The surface that the binder covered on its target was one face of a helix, lined with greasy side chains and dotted with charged ones, together with the loops and the strand edge beside it. The target was a HicB-like antitoxin domain from Pseudomonas, a family whose members neutralize a partner toxin. The binder was a nanobody, a single antibody domain that reaches its target mainly through three loops, CDR1, CDR2 and CDR3. Every structure and every outcome below was computed, not measured, and any of them could be mistaken.

Target sequence: MHYPIIIEWGDERTAPGIEIPDIPGAVTAGATFEEAYDAAIEIVQTLLQKIRAEGLQIPLPTSVNKHRDNPEFAGRGWGMLKI
Starting binder sequence: QVQLVESGGGSVQAGGSLRLSCAASGTVSNIILLGWFRQAPGKEREGVAALFVRNGPTYYADSVKGRFTVSLDNAKNTVYLQMNSLKPEDTALYYCAALTQGYRGGSISRINEYWGQGTQVTVSA

Backbone model:
Amino acid sequence: MHYPIIIEWGDERTAPGIEIPDIPGAVTAGATFEEAYDAAIEIVQTLLQKIRAEGLQIPLPTSVNKHRDNPEFAGRGWGMLKI
Amino acid sequence: QVQLVESGGGSVQAGGSLRLSCAASGTVSNIILLGWFRQAPGKEREGVAALFVRNGPTYYADSVKGRFTVSLDNAKNTVYLQMNSLKPEDTALYYCAALTQGYRGGSISRINEYWGQGTQVTVSA
């Protein structure tokens, strides 16, 4: 499964970070983008595993194009998180 | 830390309705998911309904779809479960649970679980 992600690349003053629109409230940050990305994989895998273990349907990924129309995400950078 | 307190359980005849409440307190800003879970005697715990706190979708077990509705009062950090058309099979101890994000090694990469004490729902034929 491929979840669209919002990427904050960071700079000297701000840490890189990731938001996952199809998993509302899930955000990660790290000293590097790679750390934020690896944390996002672990967070999503753990969350989906716990939801499935309780017999509930999991949040499914949607397309980046659906999220680009949301004004809260205007002007943001996009990537994909493979799960 | 998150603390969860359930209320609203009780006894009702089949076809009746109950509304459960679960108030969340503590570091509630870290909550990603709030949900209702149940366990009948001799059975494994199962998820009933859940929602993502931040404008997210709701999810239901197939056995309760169309009968149960989960909702959130964001201002009070309280999740509700409206249970309609109750059946004897819905008899169980109902728990509220929260999944939160936390830190590991300086990154936000940890999911924590918090559970309430449970509230009994008994549905008689």
């Amino acid at each position: 499964m491929h979840y669209p992600i919002i990427i904050e690349w960071g700079d000297e003053r701000t840490a890189p970070g990731i938001e996952i629109p199809d998993i509302p409230g899930a955000v990660t940050a790290g000293a590097t983008f790679e750390e934020a990305y690896d944390a996002a994989i672990e967070i999503v895998q753990t969350l989906l595993q716990k939801i499935r273990a309780e017999g509930l349907q999991i949040p499914l990924p949607t397309s980046v194009n659906k999220h680009r129309d949301n004004p809260e995400f205007a002007g943001r950078g996009w990537g994909m998180l493979k799960i | 830390q998150v603390q969860l307190v359930e209320s609203g359980g009780g006894s009702v005849q089949a076809g009746g309705s109950l509304r459960l409440s679960c108030a969340a307190s503590g570091t509630v800003s870290n909550i990603i998911l709030l949900g209702w879970f149940r366990q009948a005697p001799g059975k494994e715990r199962e998820g009933v309904a859940a929602l993502f706190v931040r404008n997210g979708p709701t999810y239901y077990a197939d056995s309760v779809k169309g009968r149960f509705t989960v909702s959130l009062d964001n201002a009070k950090n309280t999740v509700y479960l409206q249970m309609n058309s109750l059946k004897p099979e819905d008899t169980a101890l109902y728990y509220c649970a929260a999944l939160t994000q936390g830190y590991r090694g300086g990154s936000i990469s940890r999911i924590n679980e918090y559970w309430g004490q449970g509230t009994q729902v008994t549905v008689s034929a």

Residues were numbered sequentially along each chain, not by an antibody scheme. In the starting model, binder Leu33 (CDR1) lay against target Ile51, and binder Phe52 (CDR2) sat among target Ile23, Pro24, Leu47 and Pro59. Binder Tyr59 (CDR2) covered target Gln57, Ile58 and Pro59. From CDR3, binder Leu99 and Ile111 met the helix, and binder Glu113 formed a salt bridge with target Lys50. Binder Arg45, in the framework, paired with target Glu54. This design was the first incumbent, the running best against which each mutant was compared.

Assuming the binder acquired p.Leu33Phe, in CDR1, the complex with the target was predicted to be more stable. Leu33 had rested on target Ile51 alone; Phe33 kept that contact and added target Leu56. Neighboring binder Ile32 also gained contacts with target Gly25 and Leu47, while binder Ser109 let go of target Ala39. The larger aromatic side chain probably suited this greasy patch. The mutant became the incumbent.

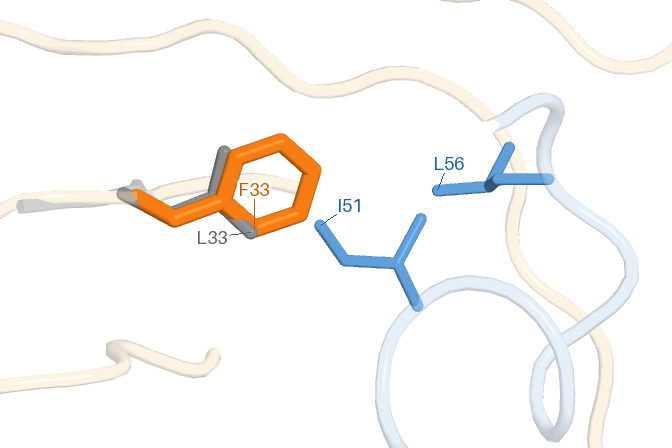
p.Leu33Phe in close-up, with the old side chain gray, the new one orange and target residues Ile51 and Leu56 blue. Throughout, dashed lines are the polar contacts of just the one model drawn; a bond that most other predictions lack is treated as absent in the text.

It was p.Leu99Arg, in CDR3, that was evaluated next, and the resulting binder was predicted to be a far looser binder of the target than the incumbent. Leu99 had packed against target Leu47 and Lys50. Arg99 formed a salt bridge with target Glu54, but it also sat close to the like charge of Lys50, and binder Arg45 lost its own salt bridge with Glu54. Placing a positive charge beside a lysine was the likely cost. The incumbent stayed.

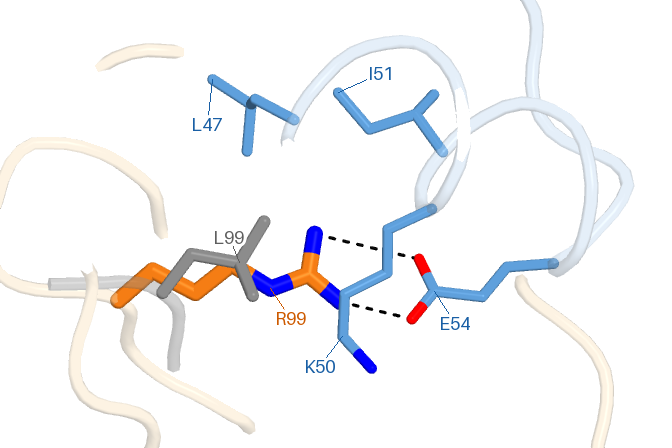
p.Leu99Arg in close-up, with target residues Leu47, Lys50, Ile51 and Glu54.

Our model estimated that p.Arg54Lys, in CDR2, left binding about unchanged. Arg54 had leaned on target Pro24; Lys54 did the same and reached target Gly25, and nearby binder Pro57 also came to rest on Pro24. The two side chains are both long and positively charged, which probably explains why the exchange mattered so little. The mutation was not carried forward.

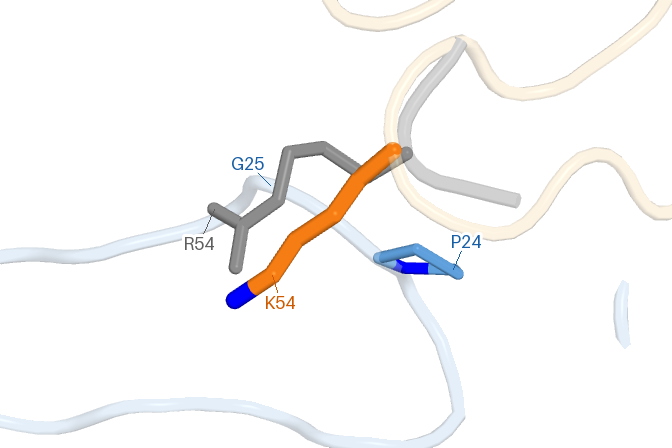
p.Arg54Lys in close-up, with target residues Pro24 and Gly25.

The p.Phe33Met variant, altered in CDR1, was dropped: it was predicted to bind the target far worse. Phe33 had touched target Ile51 and Leu56, whereas Met33 held only Ile51, and binder Ile32 lost its contact with target Leu47. Methionine is greasy too, but it has no aromatic ring, and that ring was probably what the patch rewarded. Phe33 remained in the incumbent.

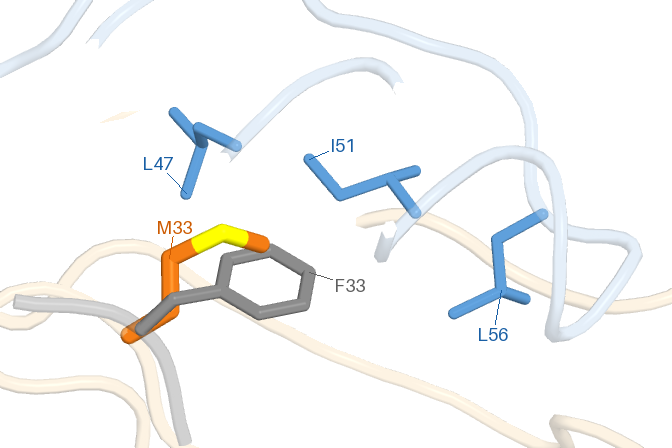
p.Phe33Met in close-up, with target residues Leu47, Ile51 and Leu56.

Regarding the target, the p.Ile32Leu variant, also altered in CDR1, was predicted to be a better binder than the incumbent. Ile32 had packed on target Gly25 and Leu47, and Leu32 kept only Gly25. Elsewhere, binder Arg54 gained Gly25 and binder Ser109 regained target Ala39, but binder Glu113 came near the like charge of target Glu54. These mixed changes did not clearly explain the gain. The mutant became the incumbent.

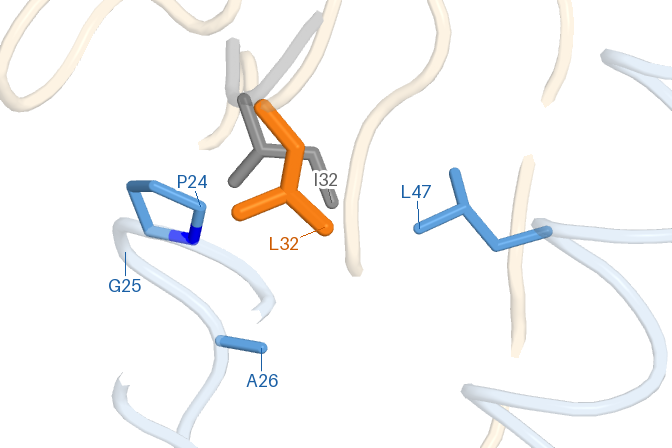
p.Ile32Leu in close-up, with target residues Pro24, Gly25, Ala26 and Leu47.

The p.Arg54Leu/p.Leu99Lys/p.Arg104His/p.Ile108Leu variant showed far poorer predicted binding. In the incumbent, Arg54 (CDR2) met target Pro24 and Gly25. In CDR3, Leu99 packed on target Leu47 and Lys50, Arg104 paired with target Glu42, and Ile108 lightly touched the strand around target Val27 to Ala29. The model could not place the mutant reliably, so its new contacts could not be read. Lys99 would again have set a positive charge near Lys50, a plausible problem, but the four mutations were not separated. The incumbent stayed.

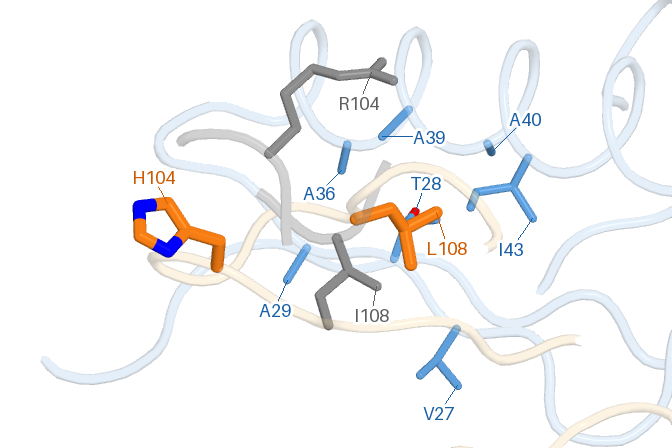
p.Ile108Leu and p.Arg104His in close-up, the variant laid onto the earlier design's pose, with target residues Val27, Thr28, Ala29, Ala36, Ala39, Ala40 and Ile43.

Assuming the binder acquired p.Ser107Lys, in CDR3, the complex with the target was predicted to be about as stable as before. Ser107 had only grazed target Ala29, Gly30 and Ala39. Lys107 was just as loosely placed, skimming Ala29, Gly30 and target Glu35. A longer, charged side chain that found no firm partner probably had little to offer. The incumbent was unchanged.

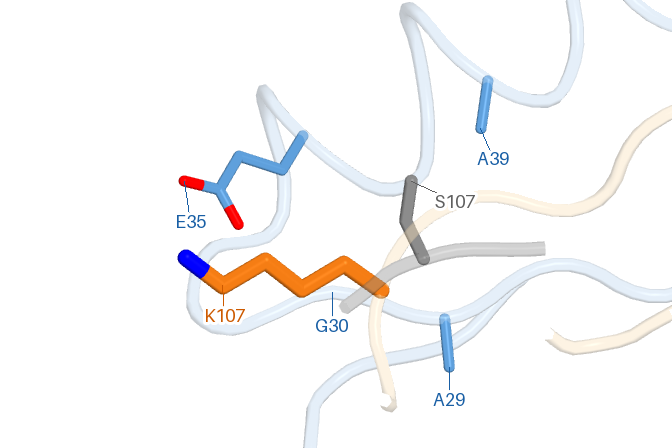
p.Ser107Lys in close-up, with target residues Ala29, Gly30, Glu35 and Ala39.

It was p.Ala50Glu, in CDR2, that was evaluated, and the resulting binder was predicted to be a far looser binder of the target than the incumbent. Ala50 had made slight contact with target Leu56. Glu50 pressed against that leucine, and binder Phe33 lost its own contact there. A charged side chain beside a greasy residue was probably a poor trade for an aromatic one. Ala50 was retained.

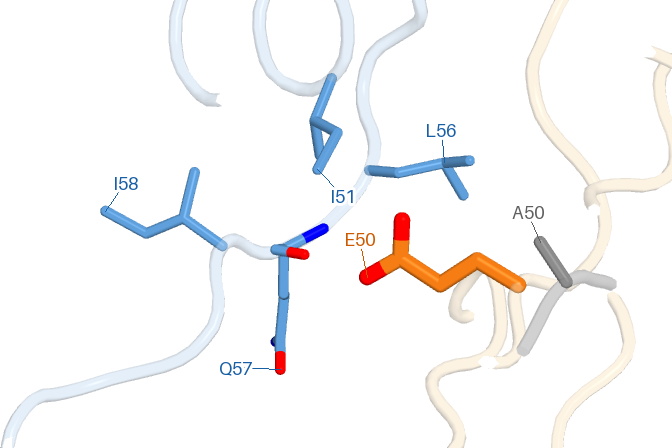
p.Ala50Glu in close-up, with target residues Ile51, Leu56, Gln57 and Ile58.

Our model estimated that p.Tyr59Gly, in CDR2, greatly diminished binding. Tyr59 had covered target Gln57, Ile58 and Pro59; Gly59 merely brushed target Leu56. Binder Ile111 also lost target Leu47. Glycine has no side chain with which to cover this loop, which probably accounts for much of the loss. Tyr59 stayed in the incumbent.

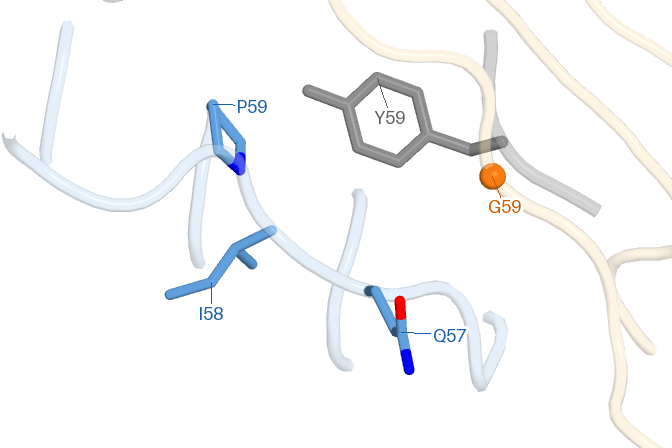
p.Tyr59Gly in close-up, with target residues Gln57, Ile58 and Pro59.

The p.Tyr59Met variant, at the same CDR2 position, was dropped: it was predicted to bind the target worse. Where Tyr59 had lain across target Gln57, Ile58 and Pro59, Met59 had only a faint contact with Gln57. Binder Phe33 lost target Leu56, and binder Ile111 lost target Leu47. Methionine has length but no ring, and it was probably a poor stand-in for tyrosine here. The incumbent stayed.

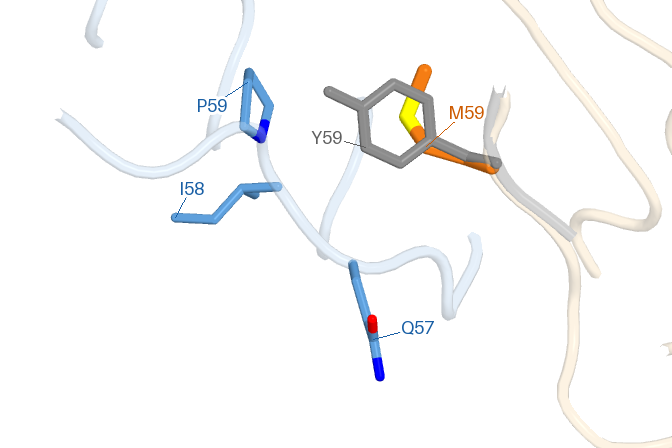
p.Tyr59Met in close-up, with target residues Gln57, Ile58 and Pro59.

Regarding the target, the p.Phe33Leu/p.Arg54Lys/p.Pro57Thr/p.Gln101Pro variant was predicted to be a far worse binder than the incumbent. Leu33 (CDR1) scarcely met target Ile51 and no longer reached Leu56. In CDR2, Lys54 gained a salt bridge with target Glu19, while Thr57 lost Pro57's light touch on target Pro24. In CDR3, Gln101 had packed on target Ile43 and bonded through its side chain to the backbone of target Val27; Pro101 did neither. Proline cannot supply that side-chain hydrogen bond, though the loss could not be assigned to any one mutation. None was carried forward.

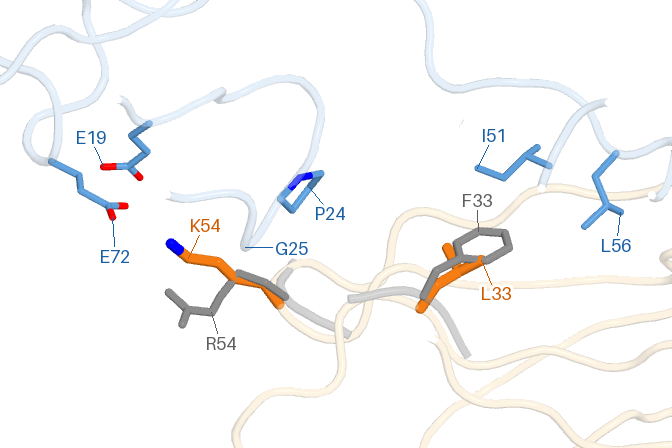
p.Arg54Lys and p.Phe33Leu in close-up, with target residues Glu19, Pro24, Gly25, Ile51, Leu56 and Glu72.

The p.Arg54Lys/p.Gly56Val/p.Gln101Leu/p.Ser107Tyr variant showed better predicted binding. In CDR2, Lys54 kept Arg54's contacts with target Pro24 and Gly25, and position 56 had no lasting contact before or after. In CDR3, Leu101 gave up Gln101's hydrogen bond to target Val27 and touched its surroundings only lightly. Tyr107, where Ser107 had hardly engaged, packed on target Ala15, Ala29, Gly30 and Ala31, and binder Ile108 gained a backbone-to-backbone hydrogen bond with Ala29. The large aromatic Tyr107 probably helped, but no mutant isolated it. All four mutations entered the incumbent.

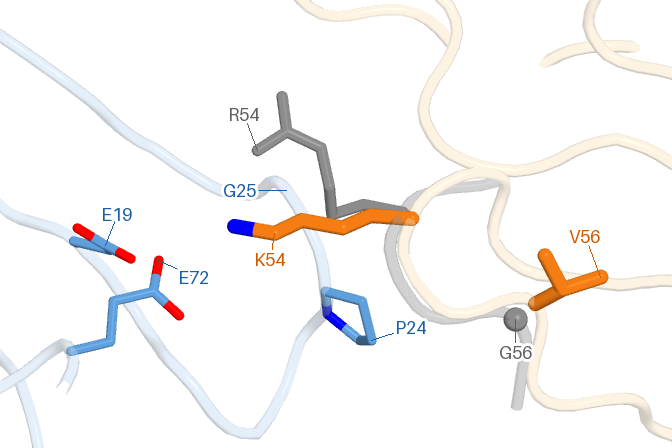
p.Arg54Lys and p.Gly56Val in close-up, with target residues Glu19, Pro24, Gly25 and Glu72.

Assuming the binder acquired p.Leu101Gly/p.Tyr107Trp/p.Ser109Pro/p.Ile111Leu, all in CDR3, the complex with the target was predicted to be far less stable. Before, Leu101 and Ser109 had made light contacts, Tyr107 had packed on target Ala15 and Ala29 to Ala31, and Ile111 had sat on target Ile43 and Thr46. No trustworthy placement emerged for the mutant. Glycine and proline can both change how a loop folds, a possible reason, but the mutations were not tested apart. The incumbent stayed.

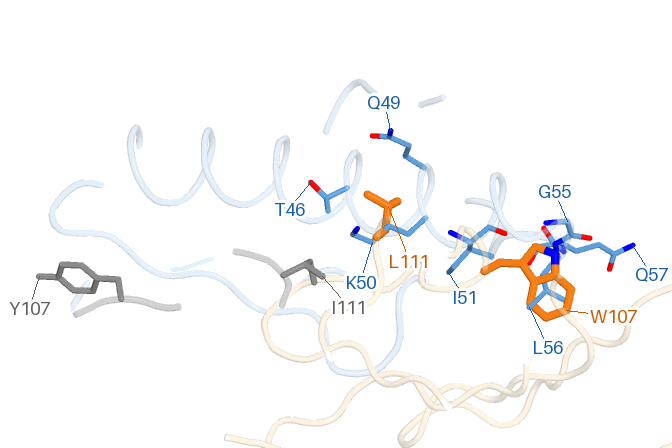
p.Tyr107Trp and p.Ile111Leu in close-up, the variant laid onto the earlier design's pose, with target residues Thr46, Gln49, Lys50, Ile51, Gly55, Leu56 and Gln57.

It was p.Tyr59Asn/p.Tyr107His/p.Ile108Met/p.Ile111Tyr that was evaluated, and the resulting binder was predicted to be a far looser binder of the target than the incumbent. Tyr59 (CDR2) had packed on target Gln57. In CDR3, Tyr107 had covered target Ala15 and Ala29 to Ala31, Ile108 had met Val27 and Ala29, and Ile111 had met Ile43 and Thr46. The model gave no dependable view of the replacements. Smaller, more polar side chains at 59 and 107 may have covered less, but the blame could not be divided. The incumbent stayed.

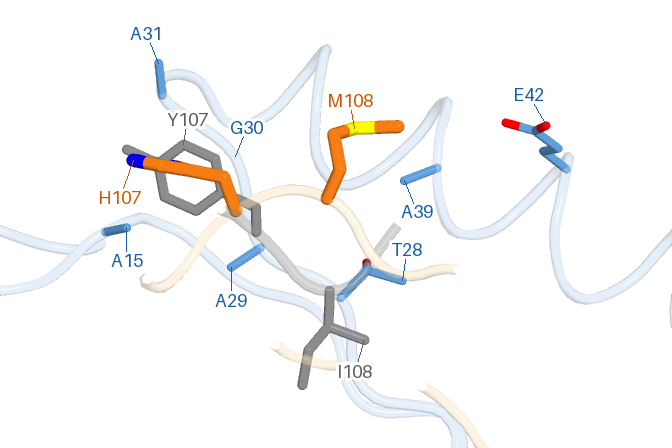
p.Tyr107His and p.Ile108Met in close-up, with target residues Ala15, Thr28, Ala29, Gly30, Ala31, Ala39 and Glu42.

Our model estimated that p.Leu99Asp/p.Tyr107Gly/p.Ser109Asn/p.Ile111Leu, all in CDR3, greatly diminished binding. Leu99 had packed on target Leu47 and Lys50, Tyr107 on Ala15 and Ala29 to Ala31, and Ile111 on Ile43 and Thr46, while Ser109 had made only passing contact. The mutant's pose was too uncertain to interpret. Removing two large side chains, at 99 and 107, probably stripped away greasy cover, though the shares remained unknown. The incumbent stayed.

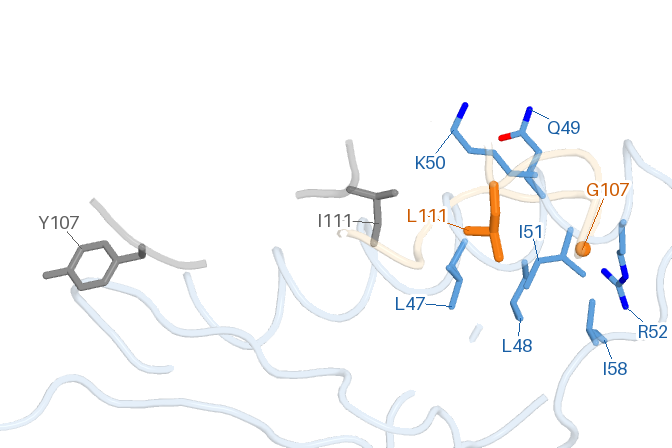
p.Tyr107Gly and p.Ile111Leu in close-up, the variant laid onto the earlier design's pose, with target residues Leu47, Leu48, Gln49, Lys50, Ile51, Arg52 and Ile58.

The p.Ile108Tyr variant, altered in CDR3, was dropped: it was predicted to bind the target worse. Ile108 had packed on target Val27 and shared a backbone-to-backbone hydrogen bond with target Ala29. Tyr108 still packed on Val27, but that hydrogen bond was gone, although binder Leu101 gained target Ile43. The bulkier side chain probably fitted less well beside the strand. Ile108 was kept.

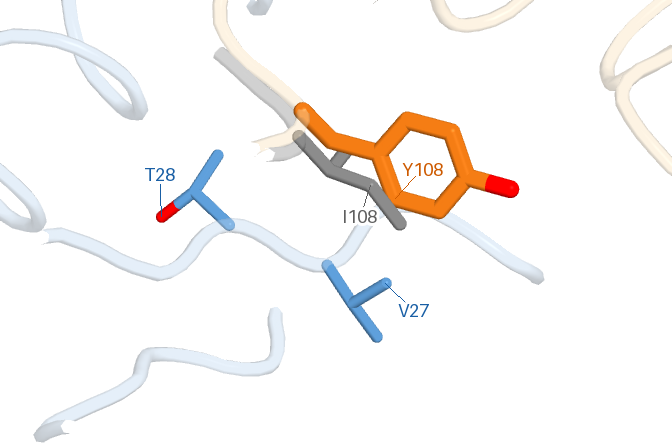
p.Ile108Tyr in close-up, with target residues Val27 and Thr28.

Regarding the target, the p.Arg110Gly variant, altered in CDR3, was predicted to be a far worse binder than the incumbent. Arg110 had barely met target Ile43, and Gly110 made similarly thin contact with Ile43 and Glu42. Binder Ile111 gained target Lys50, but binder Ile108 lost its backbone hydrogen bond with Ala29. The direct contacts did not explain so large a drop; glycine's flexibility may have loosened the loop. The incumbent stayed.

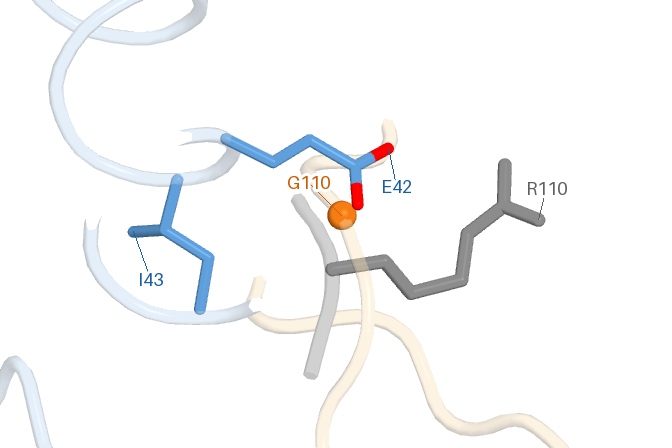
p.Arg110Gly in close-up, with target residues Glu42 and Ile43.

The overall best was therefore the mutant that had brought in Lys54, Val56, Leu101 and Tyr107 on top of Phe33 and Leu32. It was predicted to bind far better than the starting design.

Final binder sequence: QVQLVESGGGSVQAGGSLRLSCAASGTVSNILFLGWFRQAPGKEREGVAALFVKNVPTYYADSVKGRFTVSLDNAKNTVYLQMNSLKPEDTALYYCAALTLGYRGGYISRINEYWGQGTQVTVSA

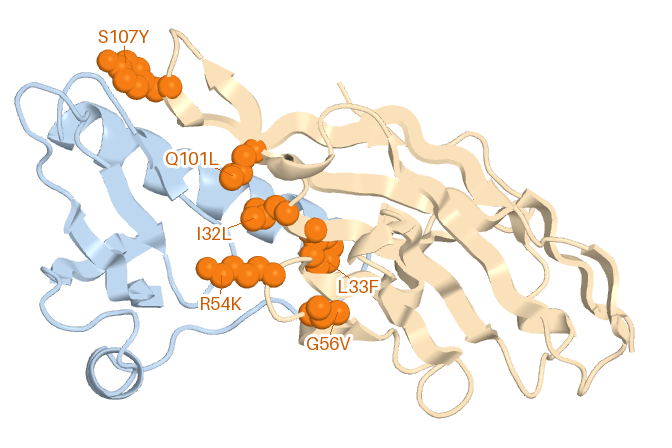
The whole final complex, with the target pale blue, the binder pale orange and the side chains that differ from the start shown as orange spheres.

Overall, the predictions favored a binder that laid greasy and aromatic side chains on the target's helix and neighboring loops. Position 33 called for phenylalanine, against target Ile51; methionine did far worse alone, and leucine was weaker at the start. Leucine was preferred to isoleucine at 32. Position 59 wanted tyrosine over target Gln57, since both glycine and methionine cost binding.

In CDR3, position 99 favored leucine against target Leu47 and Lys50. Arginine failed there alone, and lysine and aspartate appeared only in failed combinations. Isoleucine was the better choice at 108, where tyrosine lost the backbone bond to target Ala29. Isoleucine at 111 looked worth keeping, though it was replaced only in groups. Tyrosine at 107 came with the last gain and covered target Ala15 and Ala29 to Ala31, but its own share was never isolated; lysine there had changed little.

Position 54 accepted either arginine or lysine near target Pro24 and Gly25. Salt bridges from binder Arg45 to target Glu54 and from binder Glu113 to target Lys50 persisted in the final model and seemed sensible to preserve, though neither residue was mutated. The predictions advised against a positive charge at 99 beside Lys50, glutamate at 50 beside Leu56, and glycine at 59 or 110. Proline or glycine at 101 remained suspect only, because each was tried among other mutations.